# Binder mutations against a NifU C-terminal domain protein

The target is a bacterial NIF system FeS cluster assembly NifU C-terminal domain-containing protein.

Target sequence: MYTIEDQIKDTIEKIRPFIQRDGGDVTFDSFENGIVYINMLGACEGCSMLNDTLEAGVGILLKEEVPGVIDVRLASEKNNPPLDDFRLEK

Starting binder: PSARMVRLLRRIARVARRLERKDPRLSFFGGEFIGALIAVQRAGGSSEEELRRILEELLREMERALAQ

Structure prediction before any mutation:
Amino acid sequence: MYTIEDQIKDTIEKIRPFIQRDGGDVTFDSFENGIVYINMLGACEGCSMLNDTLEAGVGILLKEEVPGVIDVRLASEKNNPPLDDFRLEK
Amino acid sequence: PSARMVRLLRRIARVARRLERKDPRLSFFGGEFIGALIAVQRAGGSSEEELRRILEELLREMERALAQ
């Protein structure tokens, strides 16, 4: 059965080569409660974390390609979920 | 990100999806805009305005490809 998680992984695999070209990477971590958790990797470990615009871009791509994805977050945020309002519904 | 940036990212994603449906070999556009975000950030100082300009140029290229 082709699941929503399979669709998420397929979408991530499509973008990985473009990120790897520039010395970074993106990997799937988990999918829970409509939220996709990803790892962002790069040449600068502190700078390789997803900033607001990059996270929004990946999130929008996943939401467009995969019905049922509500939000996308960094895997590091599983233990410290964000509480700020920049994630207002849009 | 600003609402303006969010709308731009959504439009790029929609066009990328349409391009992929038209020709699967055009699926690289979905990754190309993500790669551009990463490359500019690694260069050490993109403003939202600079990123928006780069993404609008990419969107223009994608829309031209979709029209063909």

All structures here are computed models, and the binding outcomes are predictions drawn from them, not measurements.

## The loop before helix 2 and the helix face

The first step, F28R, leaves predicted binding about unchanged. Phe28, in a binder loop, only grazes target Phe18, and arginine does the same, so there is probably little to lose here in this design. The hydrogen bond from binder Gln41 to target Asn51 also disappears. The starting binder remains the current lead.

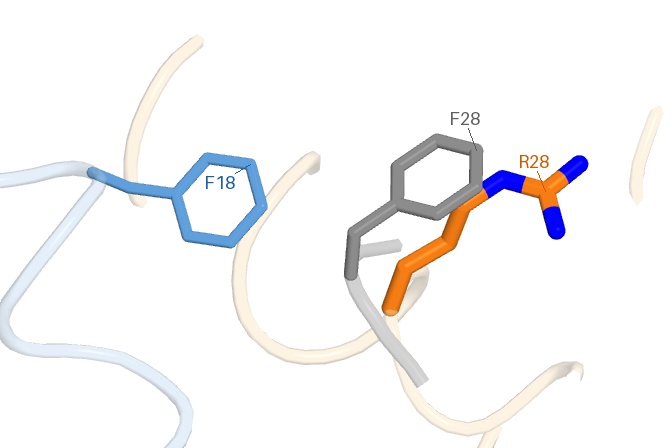
F28R beside target Phe18, with the old side chain in gray, the new one in orange and the target in blue. In every panel, a dashed line is a polar contact in that particular model; the text follows the consensus of the predictions, so the two can differ.

The next step combines G30M, I38F and G45V, and predicted affinity increases greatly. On helix 2, Gly30 only brushes target Ile15 and Leu61, whereas methionine lies against both and reaches Lys14 and Glu65. Binder Phe38 offers a larger hydrophobic surface to the isoleucine's partners, target Ile19 and Leu54. Loop position 45 makes no consistent contact either way. This step alone cannot apportion credit, and all three mutations carry forward.

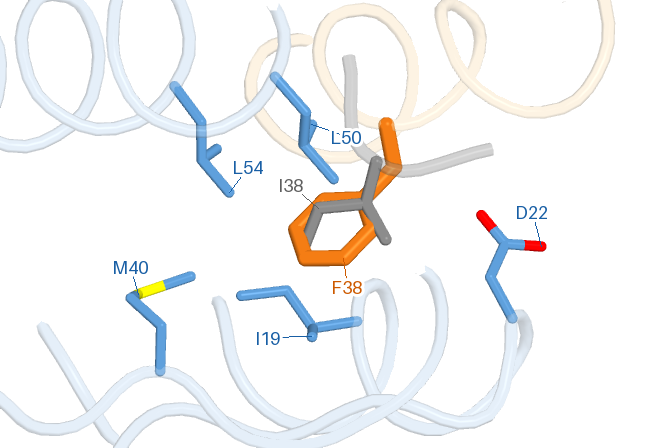
I38F among target Ile19, Asp22, Met40, Leu50 and Leu54.

With M30I, computed binding goes down. Isoleucine only skims target Ile15, Leu61 and Glu65, and binder Glu32 and Ile34 lose their respective contacts with target Phe18 and Val58. A side chain branched near the backbone may be harder to accommodate than flexible methionine. Met30 stays.

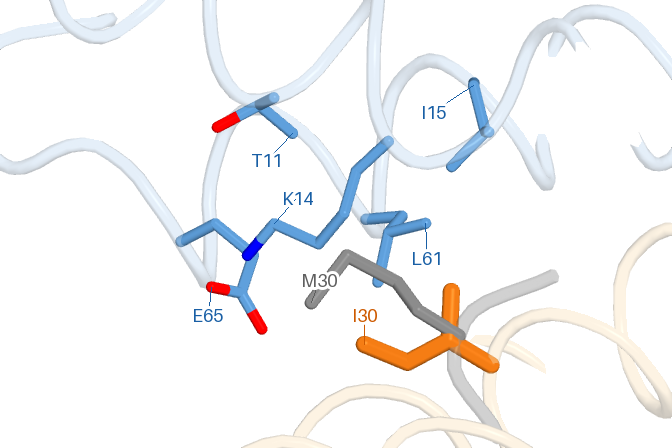
M30I near target Lys14, Ile15, Leu61 and Glu65.

Together, E20Q, G31F and S47L sharply reduce predicted binding. In the current lead, binder Glu20 forms a salt bridge with target Lys14, Gly31 lies lightly against target Ile15 and Phe18, and Ser47 grazes target Met49. The variant cannot be placed reliably, so its contacts are unknown. Lost charge or added bulk could be responsible, and none of the three is kept.

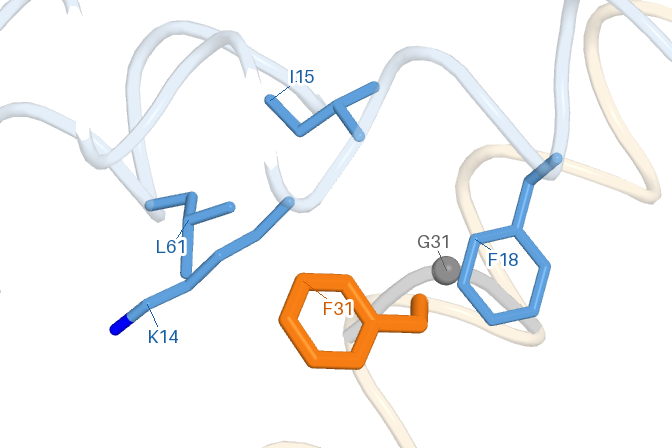
G31F with target Lys14, Ile15, Phe18 and Leu61.

G31N alone is also predicted to bind far more weakly and is dropped. Again the model finds no dependable arrangement, but now a change at position 31 is enough. Glycine probably lets helix 2 approach target Ile15 and Phe18 so closely that even asparagine has no room, which would also fit the result with phenylalanine.

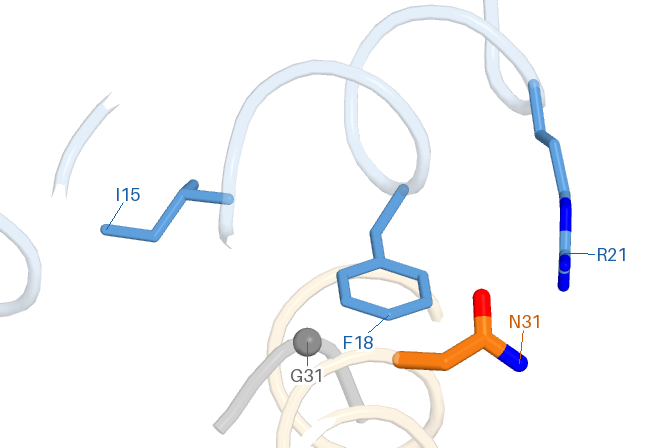
G31N beside target Ile15, Phe18 and Arg21.

## The far end of helix 2

Predicted affinity decreases with R42G, so the arginine stays. Binder Arg42 makes only glancing contact with target Asp22, and glycine has no stable partner. The binder shifts, moving its Met30 off target Lys14 and Ile15 and onto Phe18. Glycine may loosen the end of the helix, since the small direct contact explains little.

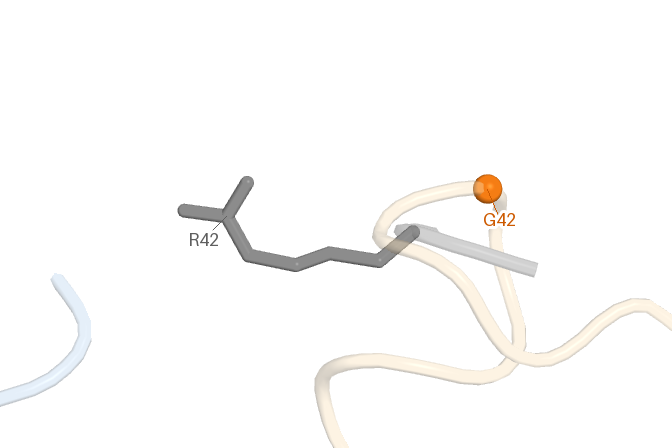
R42G, with the old binder superimposed on the new pose and no target residue near enough to draw.

Q41N improves predicted binding and joins the current lead. Binder Gln41 rests against target Cys44, while asparagine, one methylene shorter, meets target Leu50 and hydrogen-bonds to Asn51. Both carry the same amide, so the likely difference is geometry, with the shorter chain holding it in a better position.

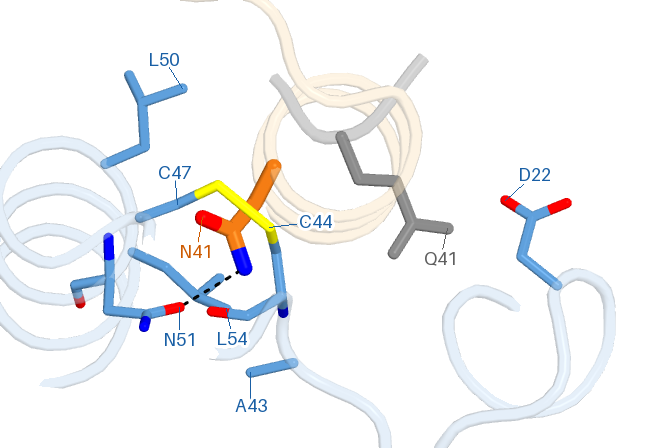
Q41N near target Ala43, Cys44, Leu50, Asn51 and Leu54.

## Helix 1 and the target's glutamates

The R17F variant is predicted to bind more weakly. Arg17, on binder helix 1, forms a salt bridge with target Glu64, whereas phenylalanine lies against target Leu61 and Glu65. The pose shifts, and binder Arg10 and Arg21 gain salt bridges to those glutamates, but binder Pro1 and Met5 leave target Thr53. The original ion pair may help align the helix, and Arg17 is retained.

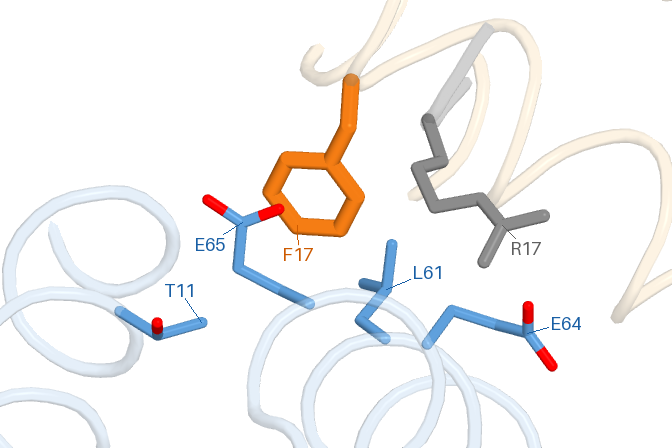
R17F with target Thr11, Leu61, Glu64 and Glu65.

## Along helix 2

Reverting position 38 with F38I sends computed binding down steeply. Binder Phe38 spans target Ile19, Asp22, Gly24, Gly42 and Leu54, of which isoleucine keeps only Asp22 and Leu54. The ring seems to fill a hollow between the target's helices and loops that the smaller residue cannot. This single change suggests that I38F contributes much of the earlier triple mutant's gain. Phe38 stays.

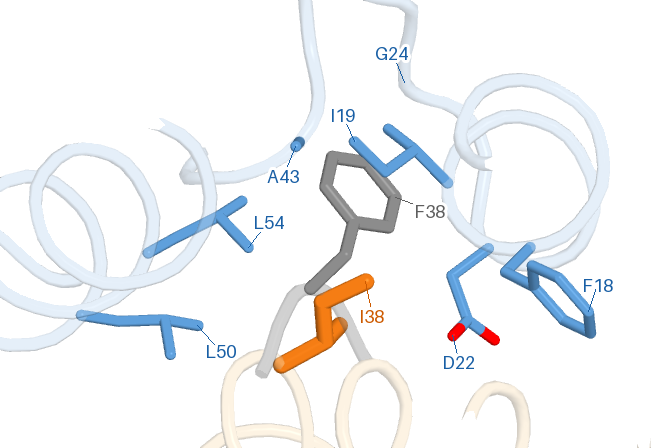
F38I among target Phe18, Ile19, Asp22, Gly24 and Leu54.

When M30K, F38I and N41S are combined, predicted binding is greatly reduced. Binder Lys30 gains a salt bridge to target Glu65 but sits near the like charge of target Lys14. Ile38 loses target Gly24 and Gly42, and Ser41 lacks the hydrogen bond to target Asn51. F38I causes a large drop by itself, so the other two cannot be judged here. The set is discarded.

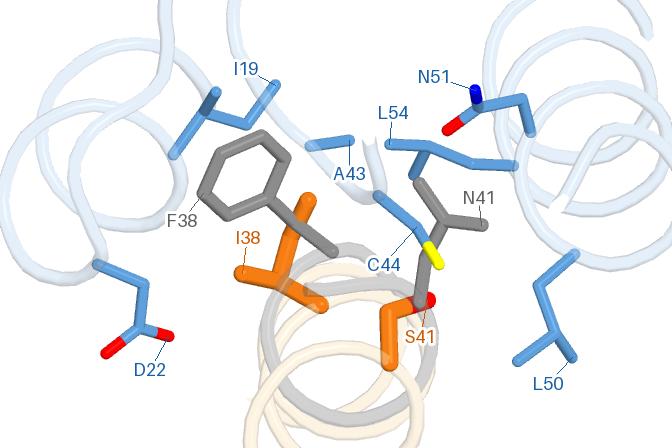
F38I and N41S with target Ile19, Asp22, Cys44, Leu50, Asn51 and Leu54.

E32Y, G35K and L37F come next, and predicted affinity decreases sharply. In the current lead, binder Glu32 contacts target Phe18, Leu37 contacts target Leu54, and Gly35 just reaches target Phe18 and Asp22. The variant has no trustworthy placement. All three replacements are larger, so crowding is plausible, though no single one can be blamed. None carries forward.

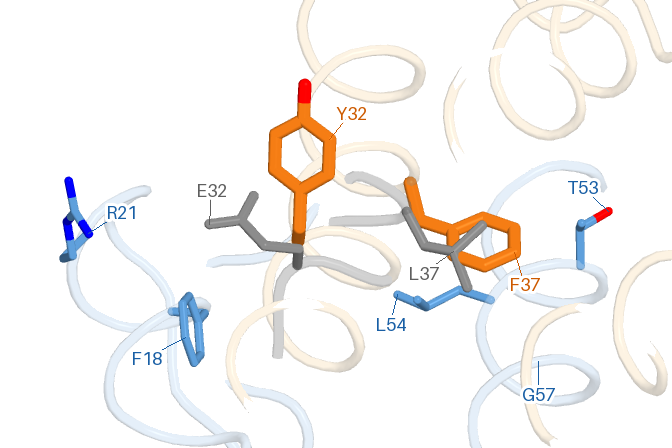
L37F and E32Y near target Phe18, Arg21, Thr53, Leu54 and Gly57.

Computed binding goes far down with M30W, which is also set aside. Of methionine's target partners, Lys14, Ile15, Leu61 and Glu65, tryptophan retains only Leu61, and binder Phe38 loses target Asp22. As with isoleucine, being hydrophobic is not enough. The rigid indole probably fits poorly and disturbs the seating of the helix.

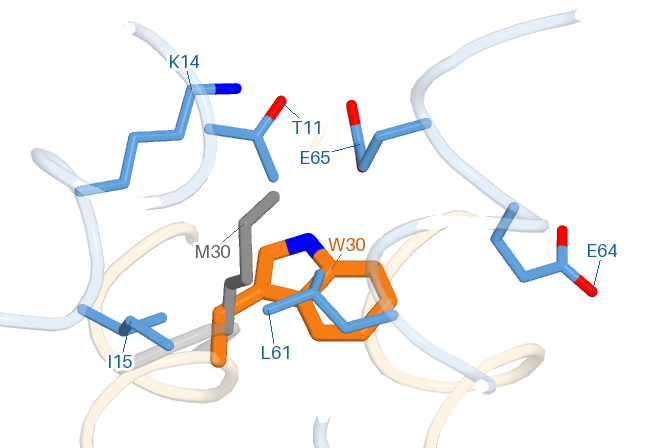
M30W beside target Lys14, Ile15, Leu61, Glu64 and Glu65.

## Around target Thr53

L51F gives a binder predicted to bind much more weakly. Leu51, on binder helix 3, rests on target Thr53, and phenylalanine keeps that contact while adding target Leu50. Farther away, binder Met30 loses target Lys14 and binder Glu32 loses target Phe18. The ring may nudge the binder out of place, but the contacts do not explain so large a drop. Leu51 stays.

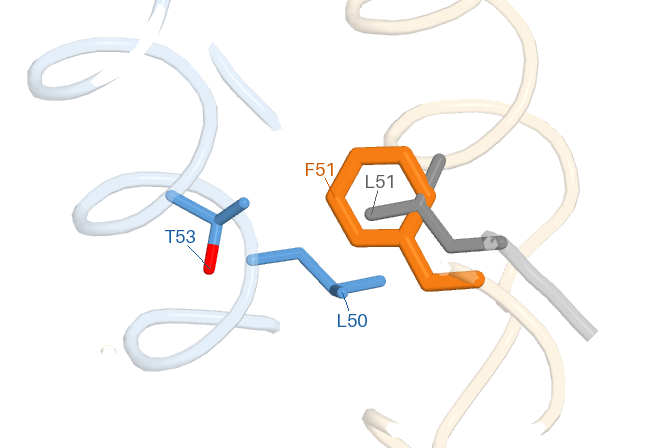
L51F next to target Leu50 and Thr53.

With P1D, predicted binding is again strongly reduced. The binder's N-terminal proline sits against target Asp52, Thr53 and Ala56, while the variant's position on the target is uncertain. Replacing a nonpolar ring with a carboxylate near target Asp52 could both cost packing and introduce repulsion. The current lead keeps Pro1.

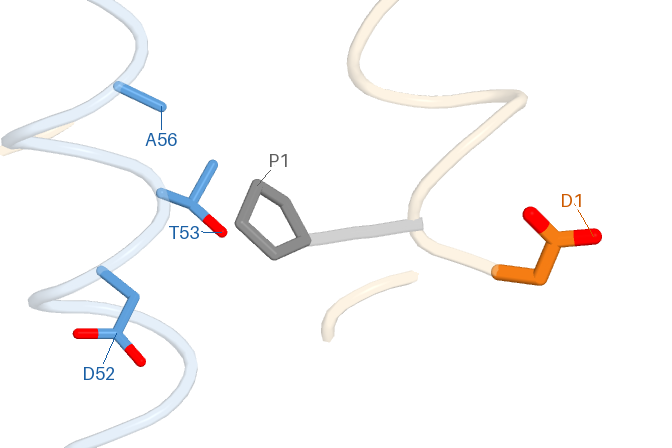
P1D near target Asp52, Thr53 and Ala56, with the variant superimposed on the earlier pose.

## The two ends of helix 2

M30G restores the starting glycine, and the design is predicted to bind more tightly. Methionine's packing on target Lys14, Ile15, Leu61 and Glu65 gives way to a light touch on Leu61. However, binder Phe28 now settles against target Lys14, Ile15 and Phe18. Removing the side chain may make room for that ring, consistent with the poor showing of isoleucine and tryptophan. It also suggests that the earlier triple mutant gains despite G30M. This variant becomes the current lead.

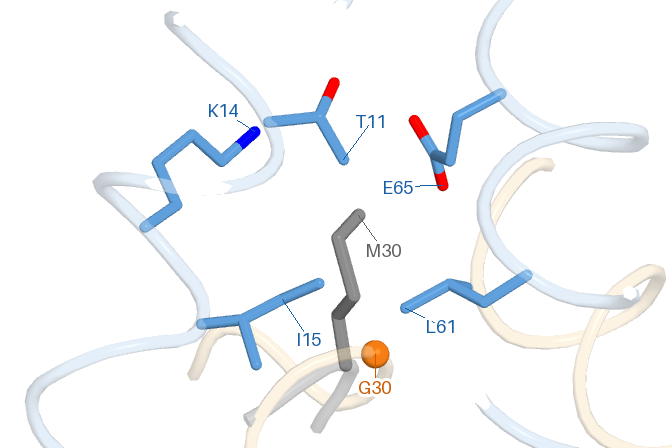
M30G with target Thr11, Lys14, Ile15, Leu61 and Glu65.

N41D brings a large decrease in predicted affinity and is not kept. Binder Asn41 now contacts target Ala43 and Leu54 and hydrogen-bonds to both Asn51 and the Cys44 backbone. Aspartate keeps the backbone bond and lies against target Cys44 and Leu50, but loses the bond to Asn51. Binder Phe28 also leaves target Ile15. Since the two side chains are similar in shape, the likely costs are a missing hydrogen-bond donor and a partly buried charge.

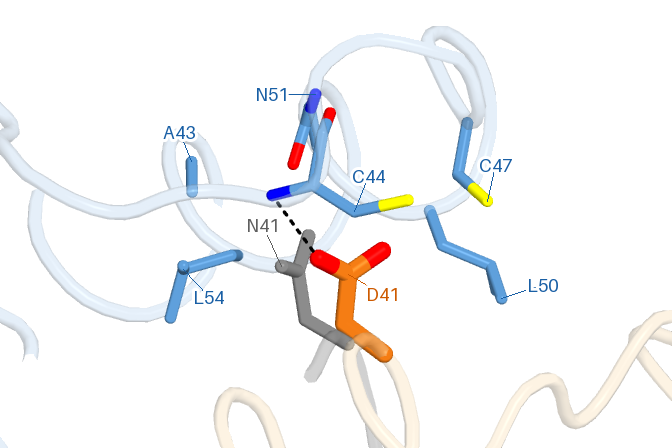
N41D among target Ala43, Cys44, Leu50, Asn51 and Leu54.

## The interface as a whole

The best design carries I38F, Q41N and G45V and is predicted to bind far more tightly than the start, with a confidently modeled interface. G45V is never tested alone, so its contribution is unknown.

Final binder: PSARMVRLLRRIARVARRLERKDPRLSFFGGEFIGALFAVNRAGVSSEEELRRILEELLREMERALAQ

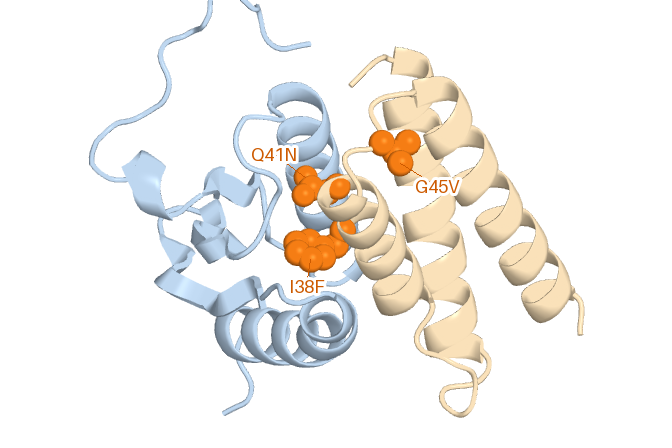
The final complex, with the target in pale blue, the binder in pale orange and the side chains that differ from the start as orange spheres.

The predictions favor a hydrophobic face on binder helix 2, with an aromatic ring at position 38 reaching target Ile19, Leu54 and the neighboring loop glycines. Binder Ile34 and Leu37 extend that face, and Phe28 covers target Lys14, Ile15 and Phe18 in the best design. Position 41 does best with a short, neutral amide that can bond to target Asn51, and positions 30 and 31 do best as glycine.

Around this center, the models favor keeping binder Arg17 opposite target Glu64, Pro1 and Leu51 near target Thr53, and Arg42 at the end of helix 2. They argue against acidic residues at binder positions 1 and 41, phenylalanine at 17 or 51, and added bulk at 30 or 31, where leaving space appears to be worth more than adding a contact.